Shaping a nanobody against a CopG family regulator

A tyrosine on one of the target's helices offers a binder both an aromatic ring to lean on and a backbone to hydrogen bond with. Around it lie hydrophobic side chains, bordered by glutamates and lysines. The target is a CopG family transcriptional regulator from the TACK group of archaea, and our binder is a nanobody. Every structure here comes from a model, and every effect on binding is predicted from those structures rather than measured.

Target sequence: MSDFKFEVAVEKLDKALPLPRELSEQVKESLGSVSRKILSEMKKEAVQCPVLGRRVPFLQCYACKNFVRRVRGIVYCRGDPLG

Starting nanobody: QLQLVESGGGLVQAGGSLRLSCTASGSTYNMGWFRQGPGKEREFVAYINSDGSTTYYADSVKGRFTISRDNAKNTLYLQMNSLKSEDTAVYYCAALAPSGGRYRLVWGKGTRVTVSS

Structure prediction before any mutation:
Amino acid sequence: MSDFKFEVAVEKLDKALPLPRELSEQVKESLGSVSRKILSEMKKEAVQCPVLGRRVPFLQCYACKNFVRRVRGIVYCRGDPLG
Amino acid sequence: QLQLVESGGGLVQAGGSLRLSCTASGSTYNMGWFRQGPGKEREFVAYINSDGSTTYYADSVKGRFTISRDNAKNTLYLQMNSLKSEDTAVYYCAALAPSGGRYRLVWGKGTRVTVSS
């Protein structure tokens, strides 16, 4: 059974949120020639992060140590401190 | 660890149709299909986002192939119509997954599609 404290809805946005450069580069390396279109689309999903107290791109949440799973538009988050 | 298993490949005549399936061992985020023809590099075929609302296709398959997903079954599909000999390849299901603070594509083992003239 996964260990989590929060259920956080994924929000869809009209405009992409910025993603930290290291994560952007990793997605580009993984996806190759189509990465720009796909990365731009992926950056239009966001969560209200309960640990950081602000909205972040879903991809940032997906790479986070607190990410447990995403099911039907809900992120299950461990909620452990960051930093 | 996420596992992806493709099925539905086979031999089909040009102009025919085939449906590929990919079953994931757990829920997935965004998924796609890639293919590798003989002596060629693996190439992008189709992409679908997590709820199926956004898709992209390689120009070579647009209008002929349809990607879809059934999240209740953790299954990704590729409907291939109007098949051409150029579509002959091993088709791979792929999903972007986190791995130790990084991303990587998780790949299935592939299913072979052969289109005869």

Numbering runs sequentially along each chain and follows no antibody scheme. At the start, the binder's Y29, in CDR1, and its L96, P98 and Y103, in CDR3, gather around that tyrosine, target Y62. Binder F44, Y47 and Y56 lie against target I38. Each design makes one swap in the running best, initially this starting nanobody, and is compared with it.

Binder A97, in CDR3, only grazes target Y62. Does A97D send binding up, down, or leave it flat?

Prediction: Down, by a long way. The model finds no convincing placement for the nanobody. Perhaps aspartate is too large for the spot, or its charge is costly so near the interface.

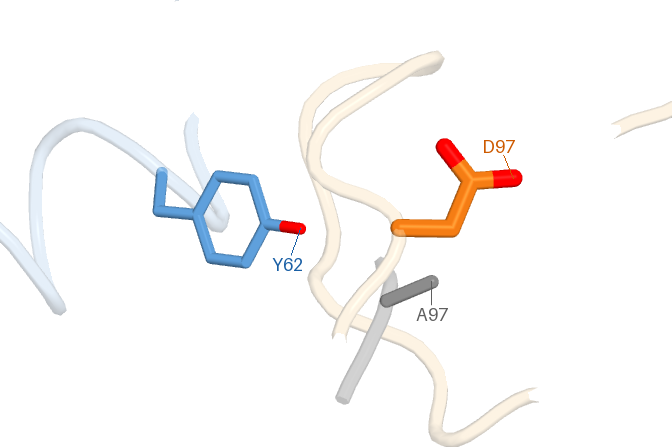
A97D is overlaid on the earlier pose beside target Y62, with the old side chain gray, the new one orange and the target blue. Each close-up shows one of several predicted models, with close polar atoms joined by dashes; a bond that most other predictions lack is treated as absent in the text.

Binder R102, further along CDR3, rests against target Q26. What's the likely effect of R102L?

Prediction: Likely a large loss in binding. No reliable complex emerges, so we can only infer that a greasy, branched leucine is a poor neighbor for the polar glutamine.

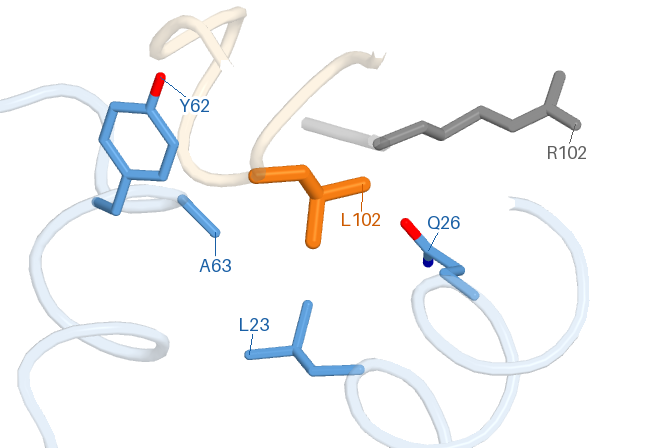
R102L is overlaid on the earlier pose near target L23, Q26, Y62 and A63.

Return to binder A97 and its faint contact with target Y62. Would you classify binding after A97V as increased, decreased, or unchanged?

Prediction: Decreased. Valine still only brushes Y62, although elsewhere binder Y56 gains a hydrogen bond to target E41. These contacts do not explain the loss, but aspartate and valine together suggest a preference for a small residue.

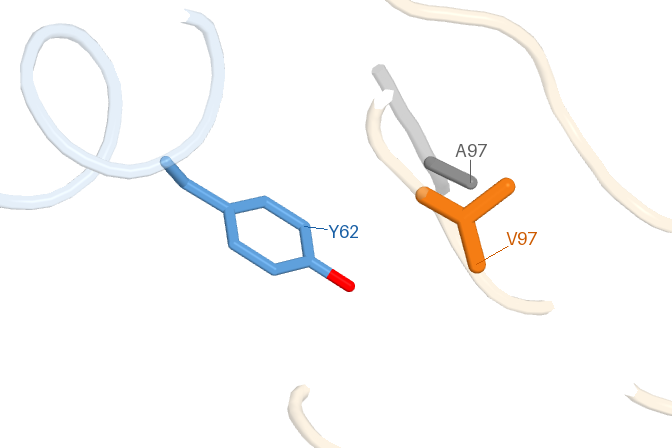
A97V is shown beside target Y62.

Next door, binder P98 sits against target Y62. Can you tell me whether P98H gains or loses affinity?

Prediction: It loses a great deal of affinity. The model cannot settle on a bound arrangement. Histidine is bulkier than proline and frees the backbone, and either change could disturb the loop.

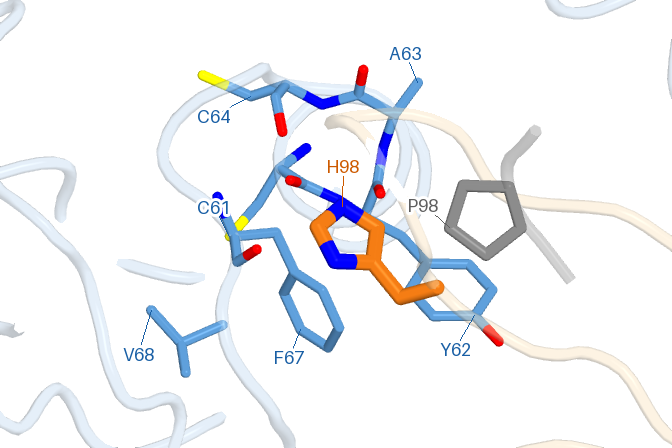
P98H is overlaid on the earlier pose near target Y62, A63 and F67.

Binder Y103 nestles among target L23, Q26, V27, L59, Y62 and A63. Its backbone hydrogen bonds to Q26, and its side chain to the backbone of L59. Excuse the basic question, but what does Y103N do to affinity?

Prediction: Reduces it sharply. The nanobody's position becomes uncertain. Asparagine can hydrogen bond, but is probably too short and polar to fill this largely hydrophobic pocket between helices.

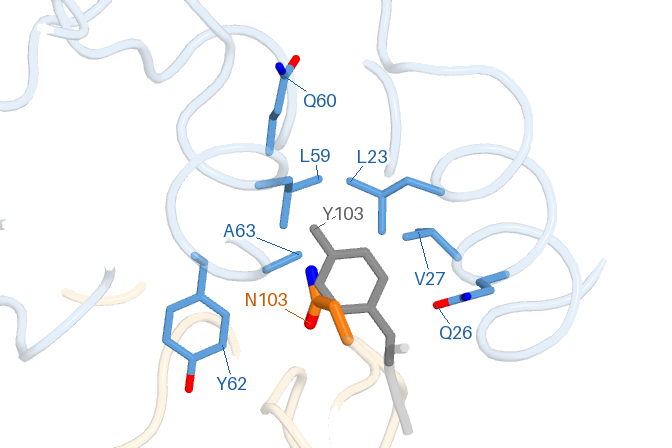
Y103N is shown among target L23, Q26, V27, L59, Y62 and A63.

Binder L105, near the end of CDR3, touches S30 on a target helix. If L105Y goes in, is the complex more or less stable?

Prediction: Much less stable. There is no dependable structure to inspect, but tyrosine's long, rigid side chain may need more room than the helix leaves.

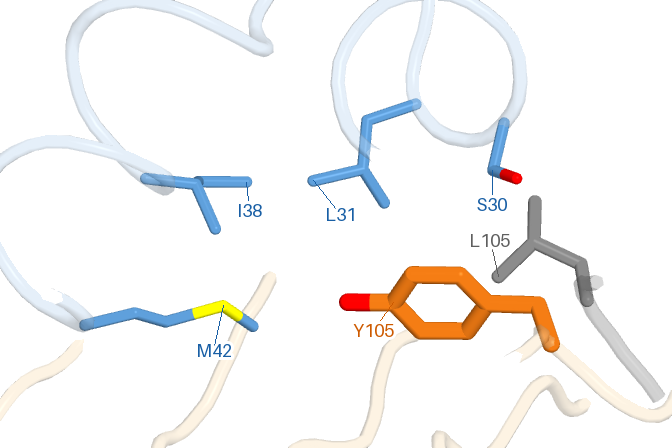
L105Y is overlaid on the earlier pose near target S30, L31, I38 and M42.

Binder Y29 lies against target M42, F58, L59 and Y62 and hydrogen bonds to E45. Up, down, or flat: where does binding go with Y29F?

Prediction: Far down. The model no longer places the nanobody with confidence. Phenylalanine lacks only the hydroxyl, which suggests that a hydrogen bond to target E45 matters in this design.

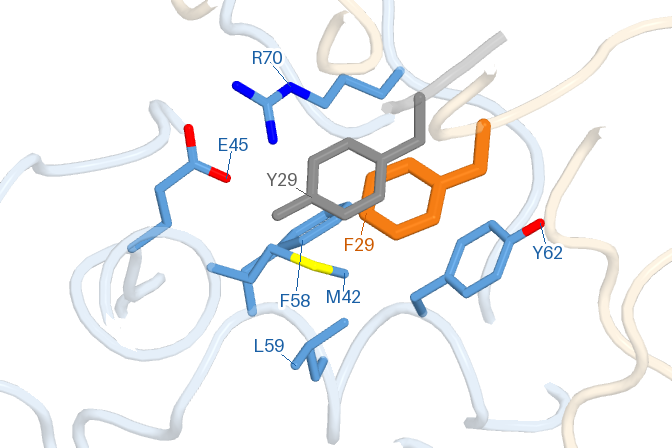
Y29F is shown with target M42, E45, F58, L59 and Y62.

Consider binder Y103 again, tucked against target L23, V27 and L59 and their neighbors. What's the likely effect of Y103R?

Prediction: Likely a steep loss in binding. No trustworthy pose results. Arginine has the reach that asparagine lacks, so length alone seems insufficient, and the pocket probably prefers an uncharged ring.

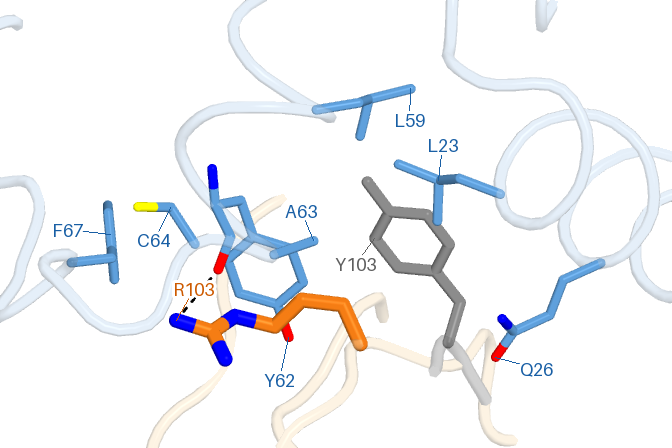
Y103R is shown with target L23, Q26, L59, Y62 and A63.

In CDR2, binder S50 hydrogen bonds to R70 on a target strand. Is binding increased, decreased, or unchanged by S50T?

Prediction: Greatly decreased. Threonine keeps a hydroxyl, yet the modelled complex becomes unreliable. Its extra methyl might crowd the loop, though there are no contacts to confirm that.

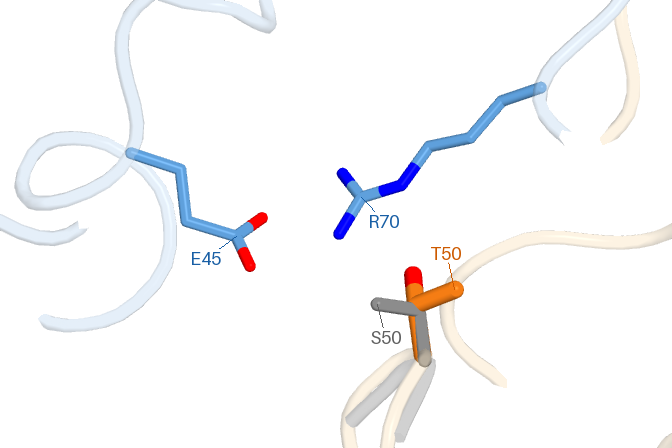
S50T is overlaid on the earlier pose near target E45 and R70.

Go back to binder P98, whose ring meets target Y62. Does P98K gain or lose affinity?

Prediction: It loses affinity heavily. The model offers no clear way of docking it. Lysine and histidine are both larger than proline, so limited space is a plausible common cause.

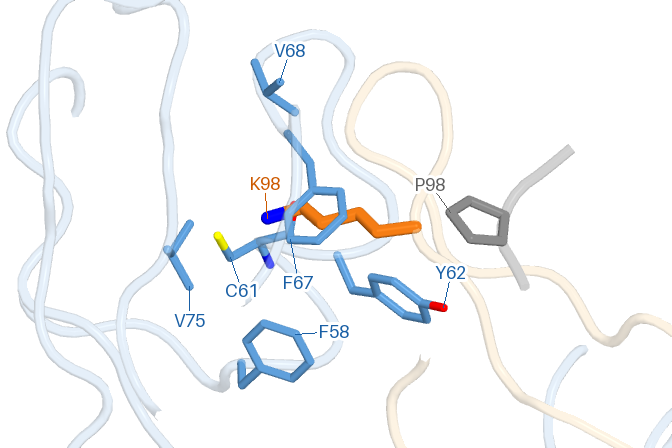
P98K is overlaid on the earlier pose near target F58, Y62 and F67.

Binder R102 still leans on target Q26. Put simply, what does R102Q do to affinity?

Prediction: Reduces it greatly. The bound arrangement is again in doubt. Since glutamine fares poorly along with leucine, polarity alone appears inadequate, and arginine's charge or broad, flat tip may be what counts.

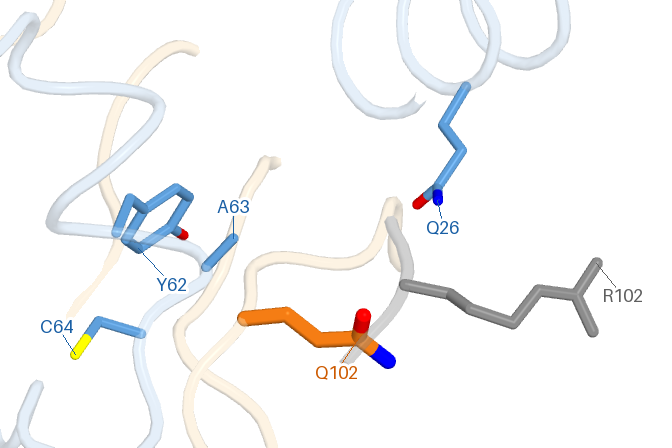
R102Q is overlaid on the earlier pose near target Q26, Y62 and A63.

Now revisit binder L105, against target S30. With L105I, would the complex be more or less stable?

Prediction: More stable. This design becomes the running best. Isoleucine touches the same S30, so the contacts offer no clear explanation. With tyrosine in mind, we can infer that a compact aliphatic residue suits the spot, and that branching nearer the backbone may fit better.

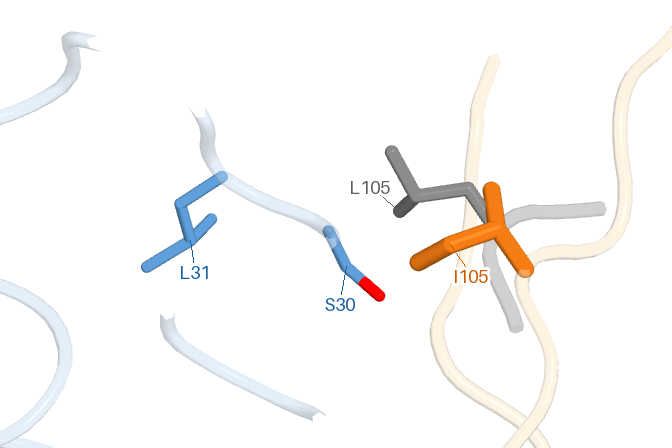
L105I is shown beside target S30 and L31.

Binder N30, in CDR1, touches target M42. Does N30Y move binding up, down, or not at all?

Prediction: Up. Y30 joins I105 in the running best. Its ring covers target M42, F58 and L59, and its hydroxyl bonds to E45. Binder Y29 gives up its own bond to E45, instead meeting target F67 and bonding to the backbone of R70. Binder S53 also gains a hydrogen bond to target K12, while binder Y103 loses touch with Y62. The gain probably comes from covering hydrophobic surface while keeping E45 partnered.

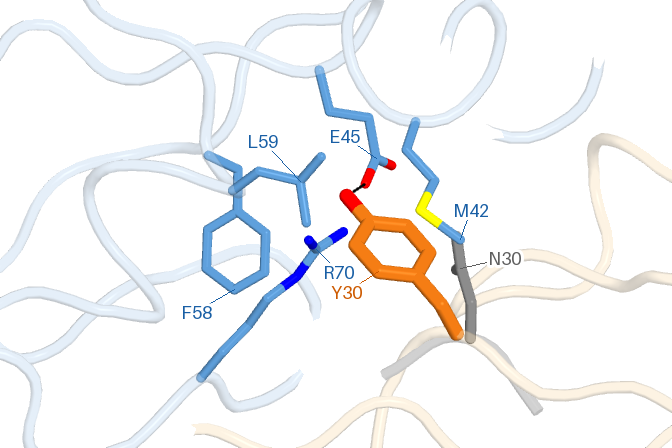
N30Y is shown with target M42, E45, F58, L59 and R70.

Binder L96, early in CDR3, presses on target M42 while its backbone hydrogen bonds to Y62. What effect would you expect from L96T?

Prediction: Likely a large loss in binding. The backbone bond survives, but the M42 contact disappears. The shorter, more polar threonine apparently cannot replace leucine's hydrophobic packing.

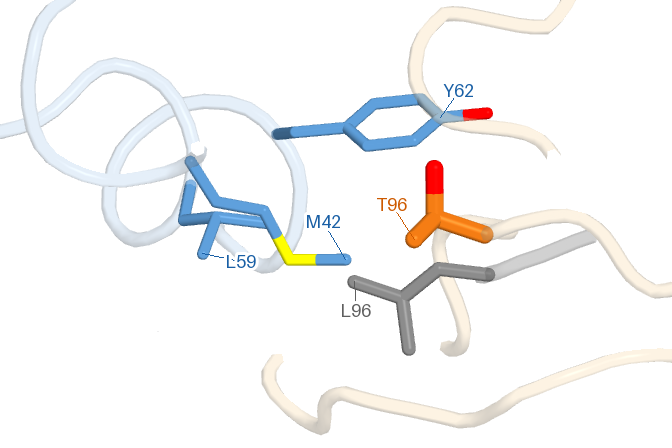
L96T is shown with target M42, L59 and Y62.

Binder Y30 now spans target M42, F58 and L59 and bonds to E45. How would you classify binding with Y30K: increased, decreased, or unchanged?

Prediction: Strongly decreased. The model yields no credible complex. Lysine could in principle pair with E45, but it is presumably a poor substitute for a ring over that hydrophobic patch.

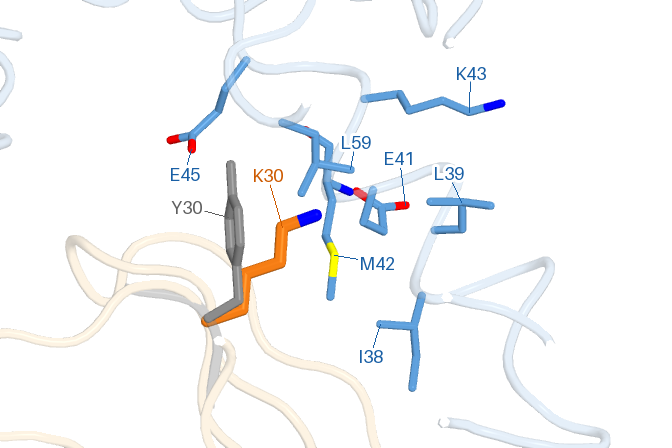
Y30K is overlaid on the earlier pose near target E41, M42, E45 and L59.

In the running best, binder R102 keeps its contact with target Q26. Tell me, does R102H gain or lose affinity?

Prediction: Neither; affinity is about the same, and arginine stays. Histidine also rests on Q26. Its flat, nitrogen-bearing ring may mimic arginine's tip better than leucine or glutamine can, although those swaps were made in the starting nanobody, which weakens the comparison.

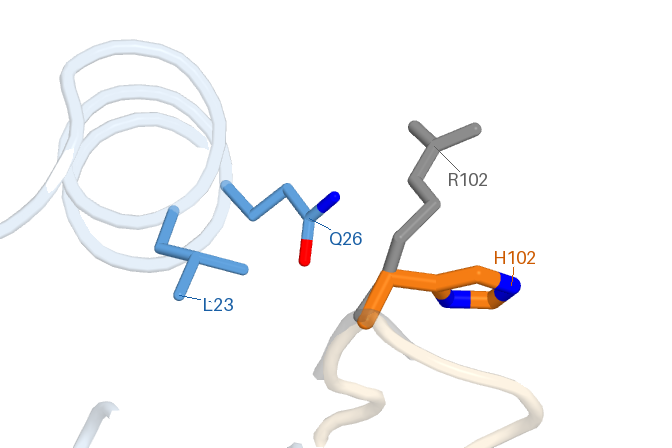
R102H is shown beside target L23 and Q26.

Binder P98 remains against target Y62. Another basic question: what does P98S do to affinity?

Prediction: Raises it. S98 is carried into the running best. Serine keeps the contact with Y62 and adds a hydrogen bond to its backbone, which proline cannot donate. Unlike histidine or lysine, it is probably small enough to bring a donor in without crowding.

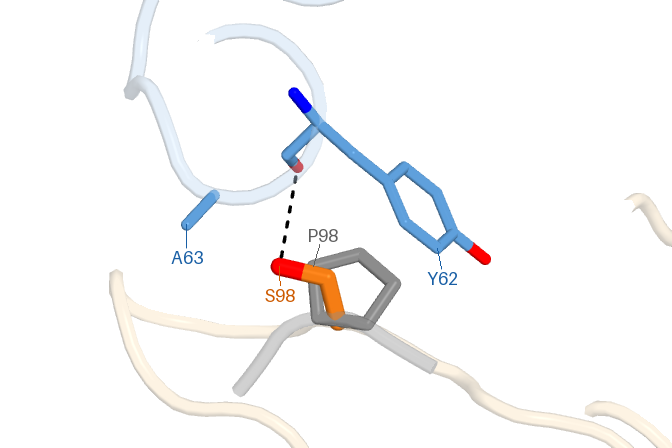
P98S is shown beside target Y62 and A63.

Binder Y56, at the far edge of CDR2, now lies against K37 on a target helix. If Y56W goes in, is the complex more or less stable?

Prediction: Less stable. Tryptophan meets target I38 and E41 instead, and the CDR1 contacts shift. Binder Y30 gains target I38 but loses its bond to E45. Binder Y29 picks up target M42 and L59 but loses F67 and its bond to the R70 backbone. The larger ring may nudge the nanobody enough to cost those hydrogen bonds.

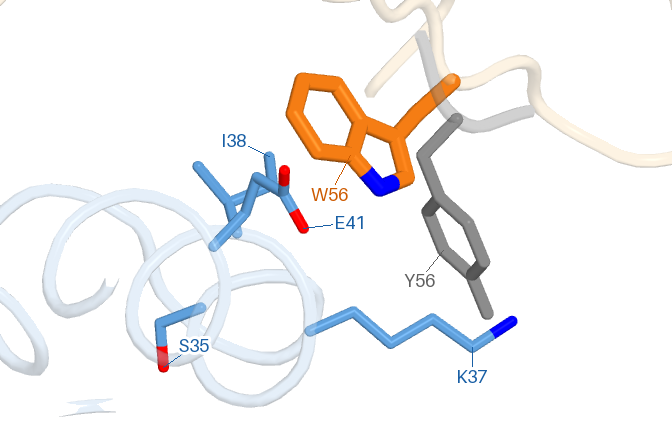
Y56W is shown with target S35, K37, I38 and E41.

Stay with binder Y56 and its contact with target K37. Up, down, or flat: how does Y56E affect binding?

Prediction: Roughly flat, so tyrosine stays. Glutamate keeps the K37 contact and forms a salt bridge with it, but also sits near the negatively charged target E41. Attraction and repulsion plausibly cancel.

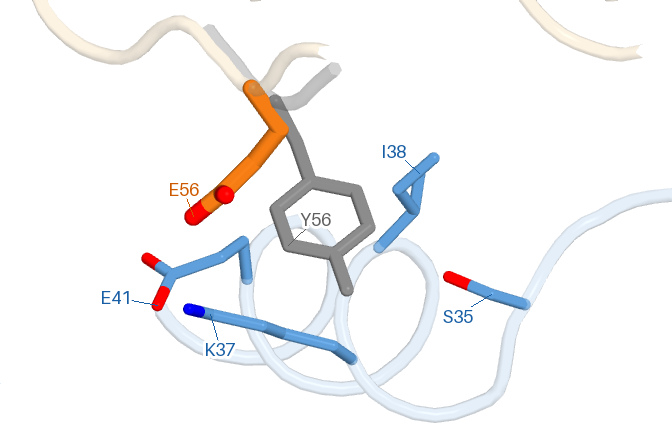
Y56E is shown with target S35, K37, I38 and E41.

The best design overall carries N30Y, P98S and L105I. It is predicted to bind far better than the starting nanobody, and its interface is modelled with confidence.

Final nanobody: QLQLVESGGGLVQAGGSLRLSCTASGSTYYMGWFRQGPGKEREFVAYINSDGSTTYYADSVKGRFTISRDNAKNTLYLQMNSLKSEDTAVYYCAALASSGGRYRIVWGKGTRVTVSS

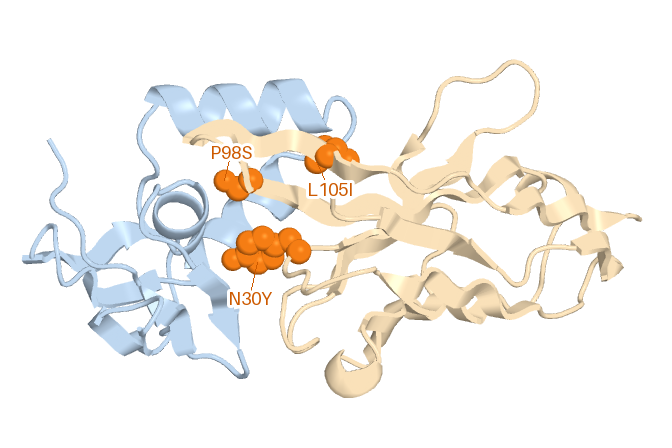
The final complex is shown with the target pale blue, the binder pale orange, and the side chains from N30Y, P98S and L105I as orange spheres.

So what does this target want from a binder? The predictions favor tyrosines at binder positions 29, 30 and 103, where a ring covers hydrophobic surface and a hydroxyl finds a partner. Y29 and Y30 share the patch around target F58, bonding to the R70 backbone and to E45 respectively. Y103 fills the pocket by target L23, V27 and L59. Phenylalanine at 29, lysine at 30, and asparagine or arginine at 103 are all strongly disfavored in the designs where they appear.

Around those rings, the predictions favor a close fit: leucine at binder 96 to reach target M42, alanine at 97, a small hydrogen bond donor at 98 for the backbone of target Y62, and isoleucine at 105 against target S30 and L31. Binder 102 accepts arginine or histidine beside target Q26, and binder 56 accepts tyrosine or glutamate beside target K37.

They argue against extra bulk at binder 50, 56, 97, 98 and 105, against threonine at 96, and against leucine or glutamine at 102. A new salt bridge brings no expected gain where it also places a like charge beside target E41.